Q: The target is a DUF3471 domain-containing protein from Spirosomataceae: MKALFLSALLMYTSAAVSPVSAHNTPNQASAFITADDKELQQYAGTYTFTENGTFQKLTITVEKGELYGQVDSNESYKLVKQSEPDSYKSTSTYGSVYTFTRDPNTKAVTGFRMKIMDYNLEGKKDKQ

The starting binder is a nanobody: EVQLVESGGGLVQAGGSLRLSCVASGITKPLLKMAWYRQPPGNERDWVATISLDIKTYADSVKGRFTVSRDNAKNTLYLQMNSLEPEDTATYYCWDFMRRIWGQGTLVTVSS

A model of the two together, with the target as the first chain:
């Protein structure tokens, strides 16, 4: 059983000067490089931190091909894909790194681990 | 042993200002989520302000007058208190959410 994050990898086209008087088609390489929103949706939802008393909720959303993470009522920050599978780094000044976890059989995302300022925290995806 | 020690309390006239400090000692990781509470004489401990990552939140009674901040280079939490009122008289405590510990408190007395 395998579940891998699949980025939509694209067919390339570039913007070019056209005899059709600058009615160039958009650069298709740019359109195909962006990550597929449907693939990112697997991470979206709310998660509950396992350890009580510090943080309670992580909210993950997808907007215009990007993941966003919000811890409790703090600001929402863009999450940037890292080279490790299921790993994303927050653009916040704390630079927290999330690694989403999966059920080994269904491959569904079931939780996360978060590294922030030498702390290692974790949580479970809320049902539904 | 991790300890939180508040300081900067004292007697001040109404309308005055004080800056409280809460120094953490014995920690091996930075301050992450911290709060100020206060206990008026003969009353329960009330929440004052929280700093969590980049967000600061305040009780309605202190908004616009108090400012919480954190300096992780000094392992210190601050509370800047301006426009003090007699109702602000209390023992002020810091709370560390990660370590679940209180400081010993610093007394603030605001006179008319």
């Amino acid at each position: 059983m395998k579940a891998l994050f699949l980025s939509a990898l694209l067919m390339y086209t570039s913007a070019a000067v056209s005899p059709v008087s600058a009615h160039n088609t958009p650069n298709q390489a740019s359109a195909f490089i962006t990550a597929d929103d449907k693939e990112l949706q697997q991470y979206a939802g709310t998660y509950t931190f396992t350890e009580n008393g510090t943080f309670q909720k992580l909210t993950i959303t997808v907007e215009k091909g990007e993941l966003y993470g919000q811890v409790d009522s703090n600001e929402s920050y863009k999450l940037v894909k890292q080279s490790e599978p299921d790993s994303y780094k927050s653009t916040s000044t704390y630079g927290s790194v999330y690694t989403f976890t999966r059920d080994p059989n269904t491959k569904a995302v079931t939780g996360f681990r978060m590294k922030i300022m030498d702390y290692n925290l974790e949580g479970k995806k809320d049902k539904q | 042993e991790v300890q939180l020690v508040e300081s900067g309390g004292g007697l001040v006239q109404a309308g005055g200002s004080l800056r409280l400090s809460c120094v953490a000692s014995g920690i091996t990781k930075p301050l992450l989520k911290m709060a100020w509470y206060r206990q008026p004489p003969g009353n329960e401990r009330d929440w004052v302000a929280t700093i969590s990552l980049d967000i600061k939140t305040y009780a309605d009674s202190v908004k616009g007058r108090f400012t919480v901040s954190r300096d992780n280079a000094k392992n210190t939490l601050y509370l800047q208190m301006n426009s003090l009122e007699p109702e602000d008289t209390a023992t002020y405590y810091c709370w560390d959410f990660m370590r679940r510990i209180w400081g010993q408190g610093t007394l603030v007395t605001v006179s008319s």

Where do they meet?

A: At a patch of target strands and loops, where F55, Y94, I116, M117 and Y119 offer hydrophobic surface and T54, N74 and E75 offer hydrogen bonds. All three of the binder's CDR loops take part. Numbering is sequential along each chain, not by an antibody scheme. Every structure and outcome here is a computed prediction, not a measurement.

Q: Binder M98, in CDR3, rests against target T54 and Y119. What does M98R do?

A: It is predicted to be neutral, so the starting design stays. Arginine keeps Y119 and trades the T54 contact for a salt bridge with target E51, perhaps an even exchange.

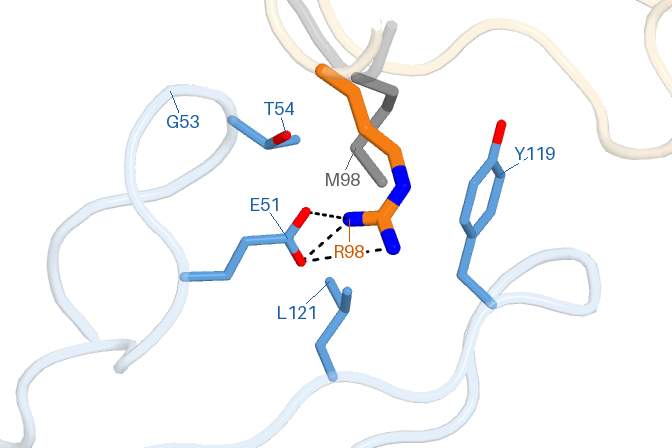
M98R near target E51, T54 and Y119, with the old side chain gray, the new one orange and target residues blue. Only one of the repeated predictions is pictured each time, with dashes for its possible hydrogen bonds; the discussion ignores those that don't recur across predictions.

Q: And M98F, at the same spot?

A: That ranks higher and is carried forward. Phenylalanine touches both target T54 and Y119, and its rigid ring probably fits against the tyrosine better than a flexible chain does.

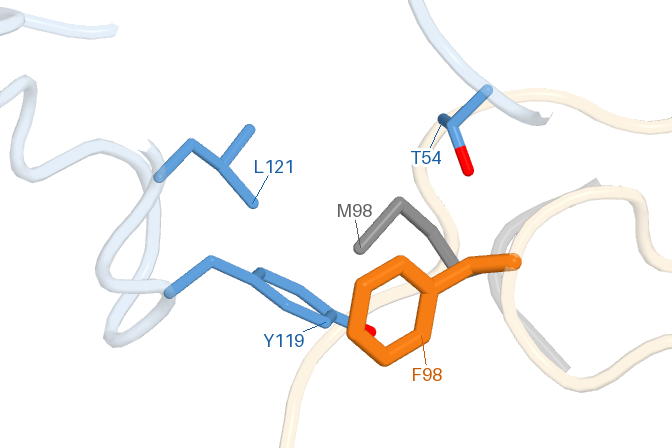
M98F with target T54, Y119 and L121.

Q: Next door, binder F97 only grazes target G53 and T54. How does F97S fare?

A: It ranks lower than the best design so far. Serine still brushes T54, and such faint contacts do not explain the drop.

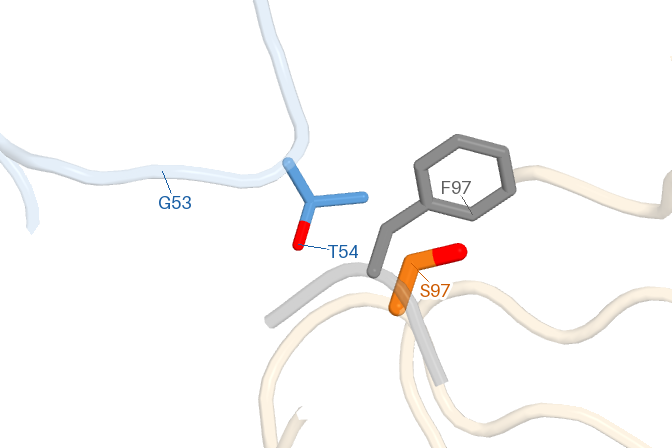
F97S beside target G53 and T54.

Q: In CDR1, L32 lies against target T54, F55, M117 and Y119. What about L32N?

A: The replacement is predicted to be strongly deleterious. The binder can no longer be placed reliably. A polar amide among these largely hydrophobic neighbors would likely shed water without gaining enough hydrogen bonds in return.

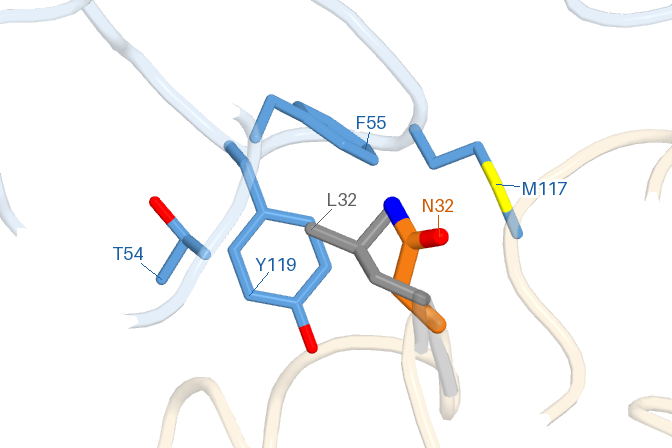
L32N with target T54, F55, M117 and Y119.

Q: CDR2's L53 nestles among target F55, V71, N74, Y94 and I116, and its backbone hydrogen bonds to Y94. What happens with L53F?

A: It ranks far lower, with no dependable binding geometry. Phenylalanine is hydrophobic too, so the likely problem is size or shape.

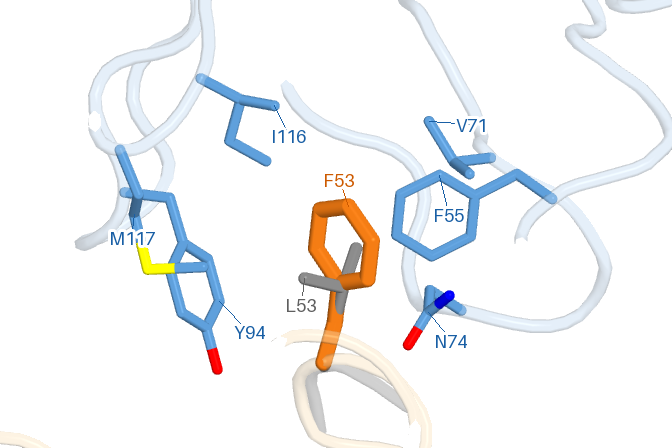
L53F laid onto the earlier design's pose, among target F55, V71, N74, Y94 and I116.

Q: Binder P30, in CDR1, touches target M117 and makes a backbone hydrogen bond to Y119. What does P30M bring?

A: A lower rank. Methionine keeps those contacts and reaches target Y94, but binder L32 loses target M117 and binder L53 loses target I116. The longer side chain may disturb its neighbors' packing.

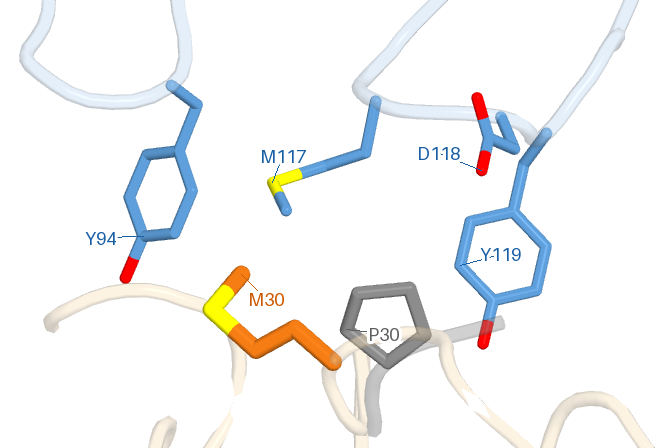
P30M near target Y94, M117 and Y119.

Q: Binder K29 lies along target D118 and Y119. How about K29L?

A: This is predicted to be neutral, and lysine stays. Leucine touches the same pair, suggesting that the positive charge is not essential.

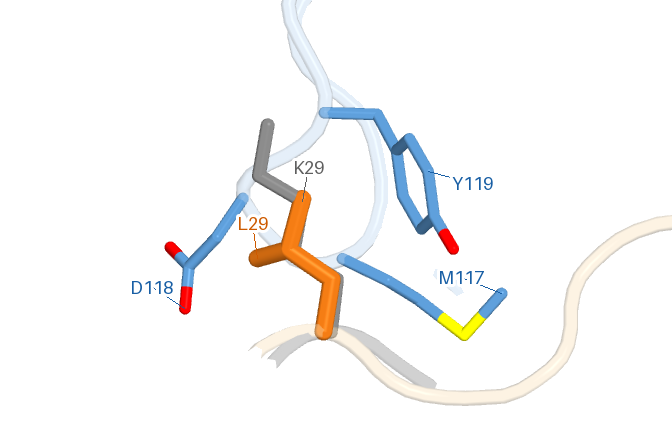
K29L beside target D118 and Y119.

Q: Back at binder F97, with its light touch on target G53 and T54, what does F97K do?

A: It is predicted to be deleterious. Lysine skims the same residues, so the contacts offer no explanation. Phenylalanine might help support the binder's own loop.

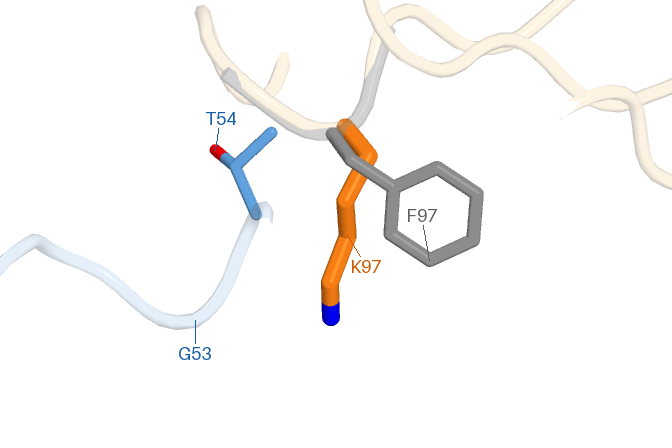
F97K with target G53 and T54.

Q: L32V shortens the binder leucine that meets target T54, F55, M117 and Y119. What follows?

A: The rank is about level, and leucine is retained. Valine holds all but T54, while binder F98 gains target F55 and CDR2 loses hydrogen bonds to target Y77 and Y94. In this design, a smaller hydrophobic residue seems adequate.

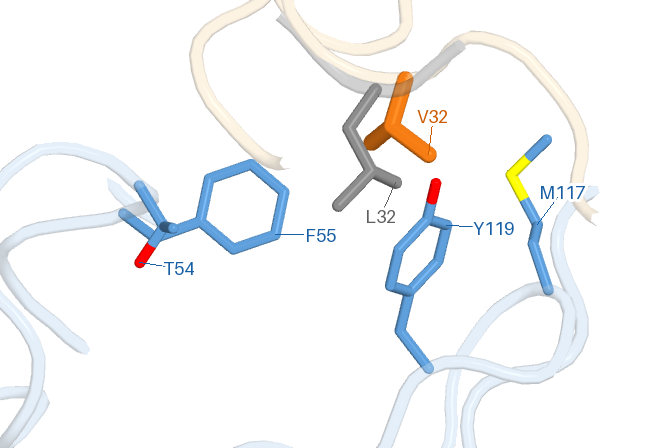
L32V among target T54, F55, M117 and Y119.

Q: What about L53Y, where binder leucine sits among target F55, V71, N74, Y94 and I116?

A: Tyrosine ranks far lower. It touches the same residues, but binder D54 and I55 lose their backbone hydrogen bonds to target N74, and D54 loses its bond to target Y94. The bulky ring plausibly pushes CDR2 out of position.

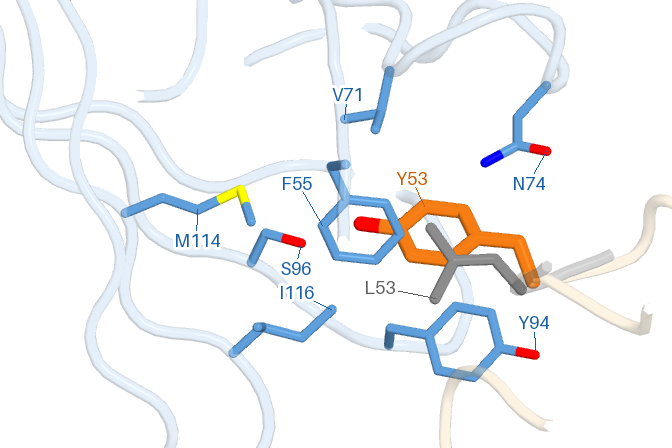
L53Y among target F55, V71, N74, Y94 and I116.

Q: Binder D54 hydrogen bonds to target Y77 and Y94, leans on Y94, and bonds to N74 through its backbone. How does D54S do?

A: It is predicted to be beneficial, joining M98F in the best design so far. Serine gives up the tyrosines but keeps the backbone bond, touches target E75, and adds hydrogen bonds to N74 and the E75 backbone. Binder S52 and L53 now bond to N74 too. A small, uncharged residue may let the loop settle beside acidic E75.

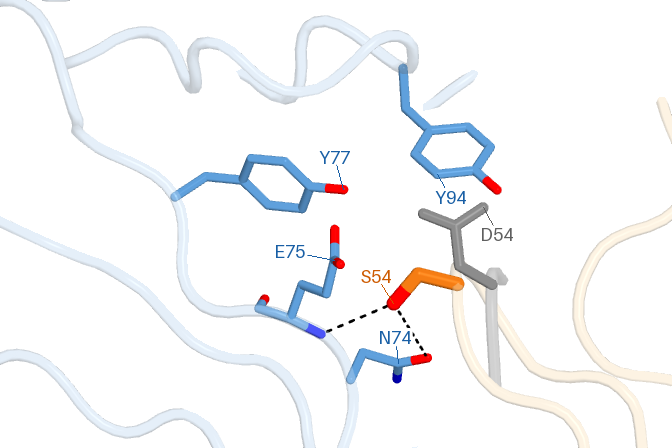
D54S with target N74, E75, Y77 and Y94.

Q: CDR3's R100 now has only glancing contact with target G53. What does R100K change?

A: The rank hardly moves, so arginine stays. Lysine just brushes target N52, consistent with a peripheral position.

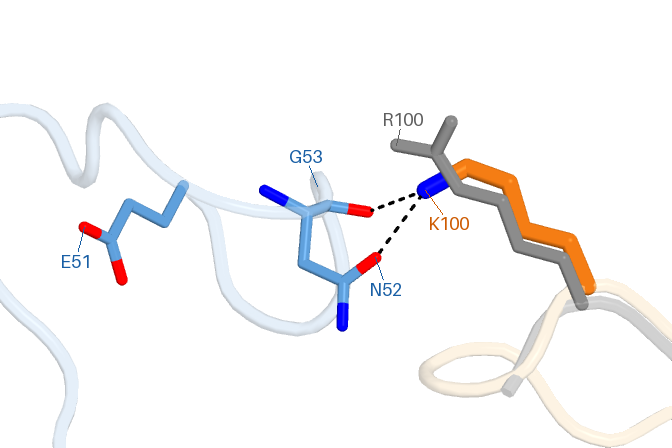
R100K near target E51, N52 and G53.

Q: With D54S in place, binder L32 touches target F55, M117 and Y119. What does L32V do in this trial?

A: Here it ranks far lower. Valine trades Y119 for target Y94, binder K29 loses target D118 and Y119, and binder P30 loses its backbone bond to Y119. CDR1 appears to slip. A replacement tolerated earlier can thus be costly once another loop changes.

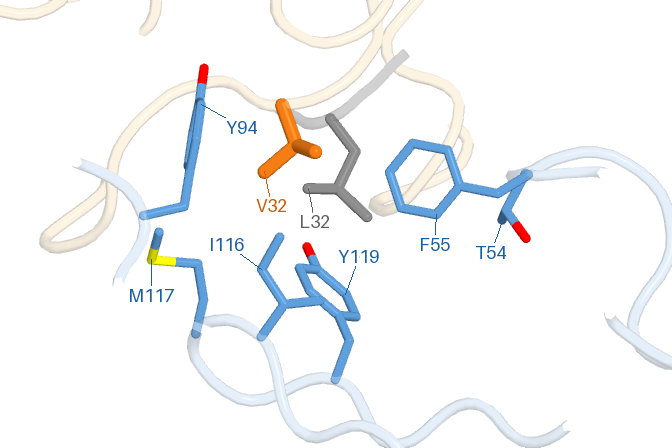
L32V with target F55, Y94, M117 and Y119.

Q: P30G removes the binder ring that rests on target M117. What is the result?

A: It ranks higher and is kept. Glycine loses M117 but preserves the backbone bond to target Y119, while binder L32 gains target I116 and binder R99 settles against Y119. Less bulk and a freer backbone may let the neighbors fit better.

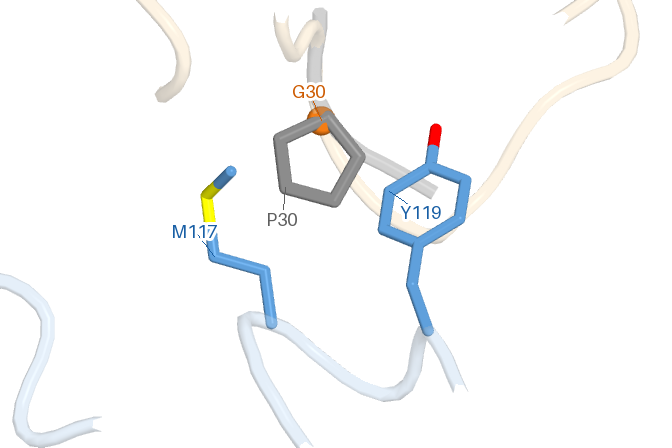
P30G beside target M117 and Y119.

Q: Binder F97 now sits against target T54. What about adding a hydroxyl with F97Y?

A: That is predicted to be deleterious. Tyrosine only skims target G53 and T54. Binder S52 and L53 lose hydrogen bonds to target N74, and L53 loses target I116, so this position may influence how CDR2 sits.

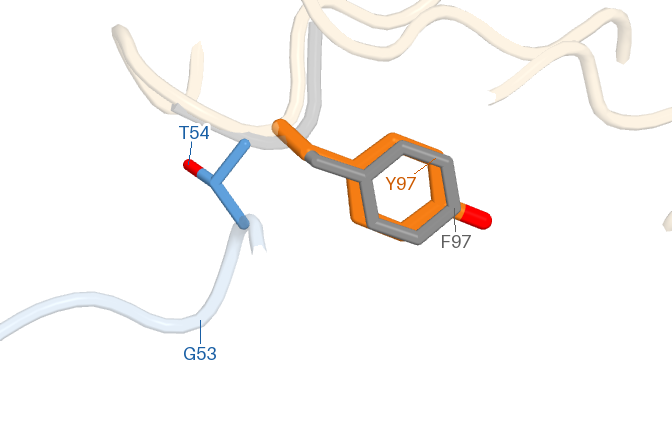
F97Y near target G53 and T54.

Q: In CDR2, I55 contacts target S73 and N74, with a backbone bond to N74. How does I55L compare?

A: It is predicted to be neutral and is not adopted. Leucine keeps those interactions, so the exact branching seems unimportant.

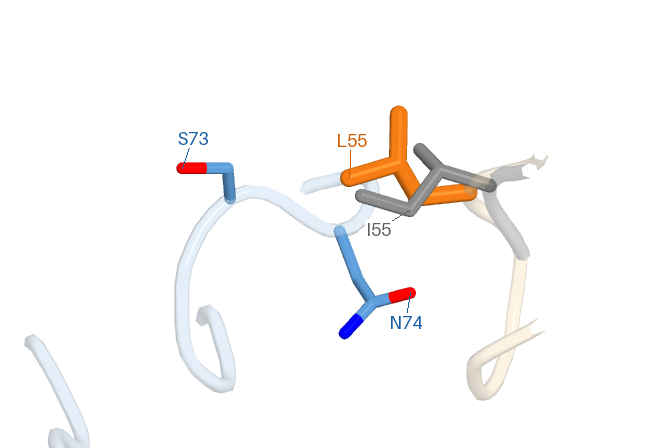
I55L beside target S73 and N74.

Q: Binder R100 still grazes target G53. What does R100K do alongside P30G?

A: It ranks about the same, and arginine remains. Lysine only just reaches target E51, probably too loosely to matter.

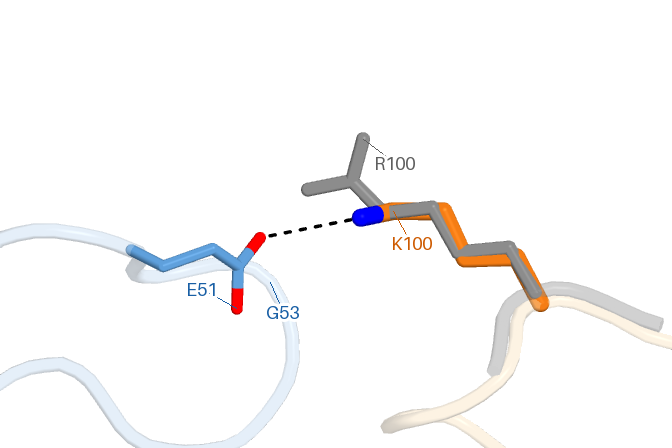
R100K with target E51 and G53.

Q: Which design comes out best overall?

A: The one carrying P30G/D54S/M98F, which ranks far higher than the start and has a confidently predicted interface: EVQLVESGGGLVQAGGSLRLSCVASGITKGLLKMAWYRQPPGNERDWVATISLSIKTYADSVKGRFTVSRDNAKNTLYLQMNSLEPEDTATYYCWDFFRRIWGQGTLVTVSS

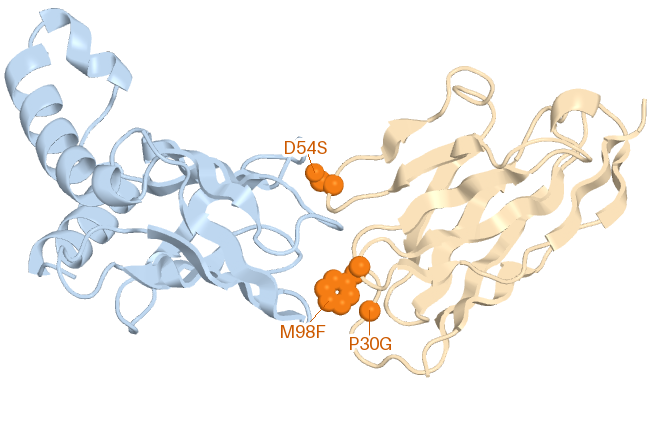
The final complex, with the target pale blue, the binder pale orange and the replacements P30G/D54S/M98F as orange spheres.

Q: So what does this target want from a binder?

A: The predictions favor two leucines at the center: binder L32 against target F55, I116, M117 and Y119, and binder L53 among target F55, V71, N74, Y94 and I116. Around them, they favor glycine at binder position 30, bonding through its backbone to target Y119, and serine at 54, within a hydrogen bond network to target N74 and E75. Phenylalanine is preferred at binder 98, against target Y119 and L121, and for less clear reasons at 97, beside target T54. Binder positions 29, 55 and 100 tolerate the replacements tried.

In the binder, the predictions argue against aromatic rings at 53, a polar or shortened side chain at 32, a long one at 30, and serine, lysine or even tyrosine at 97.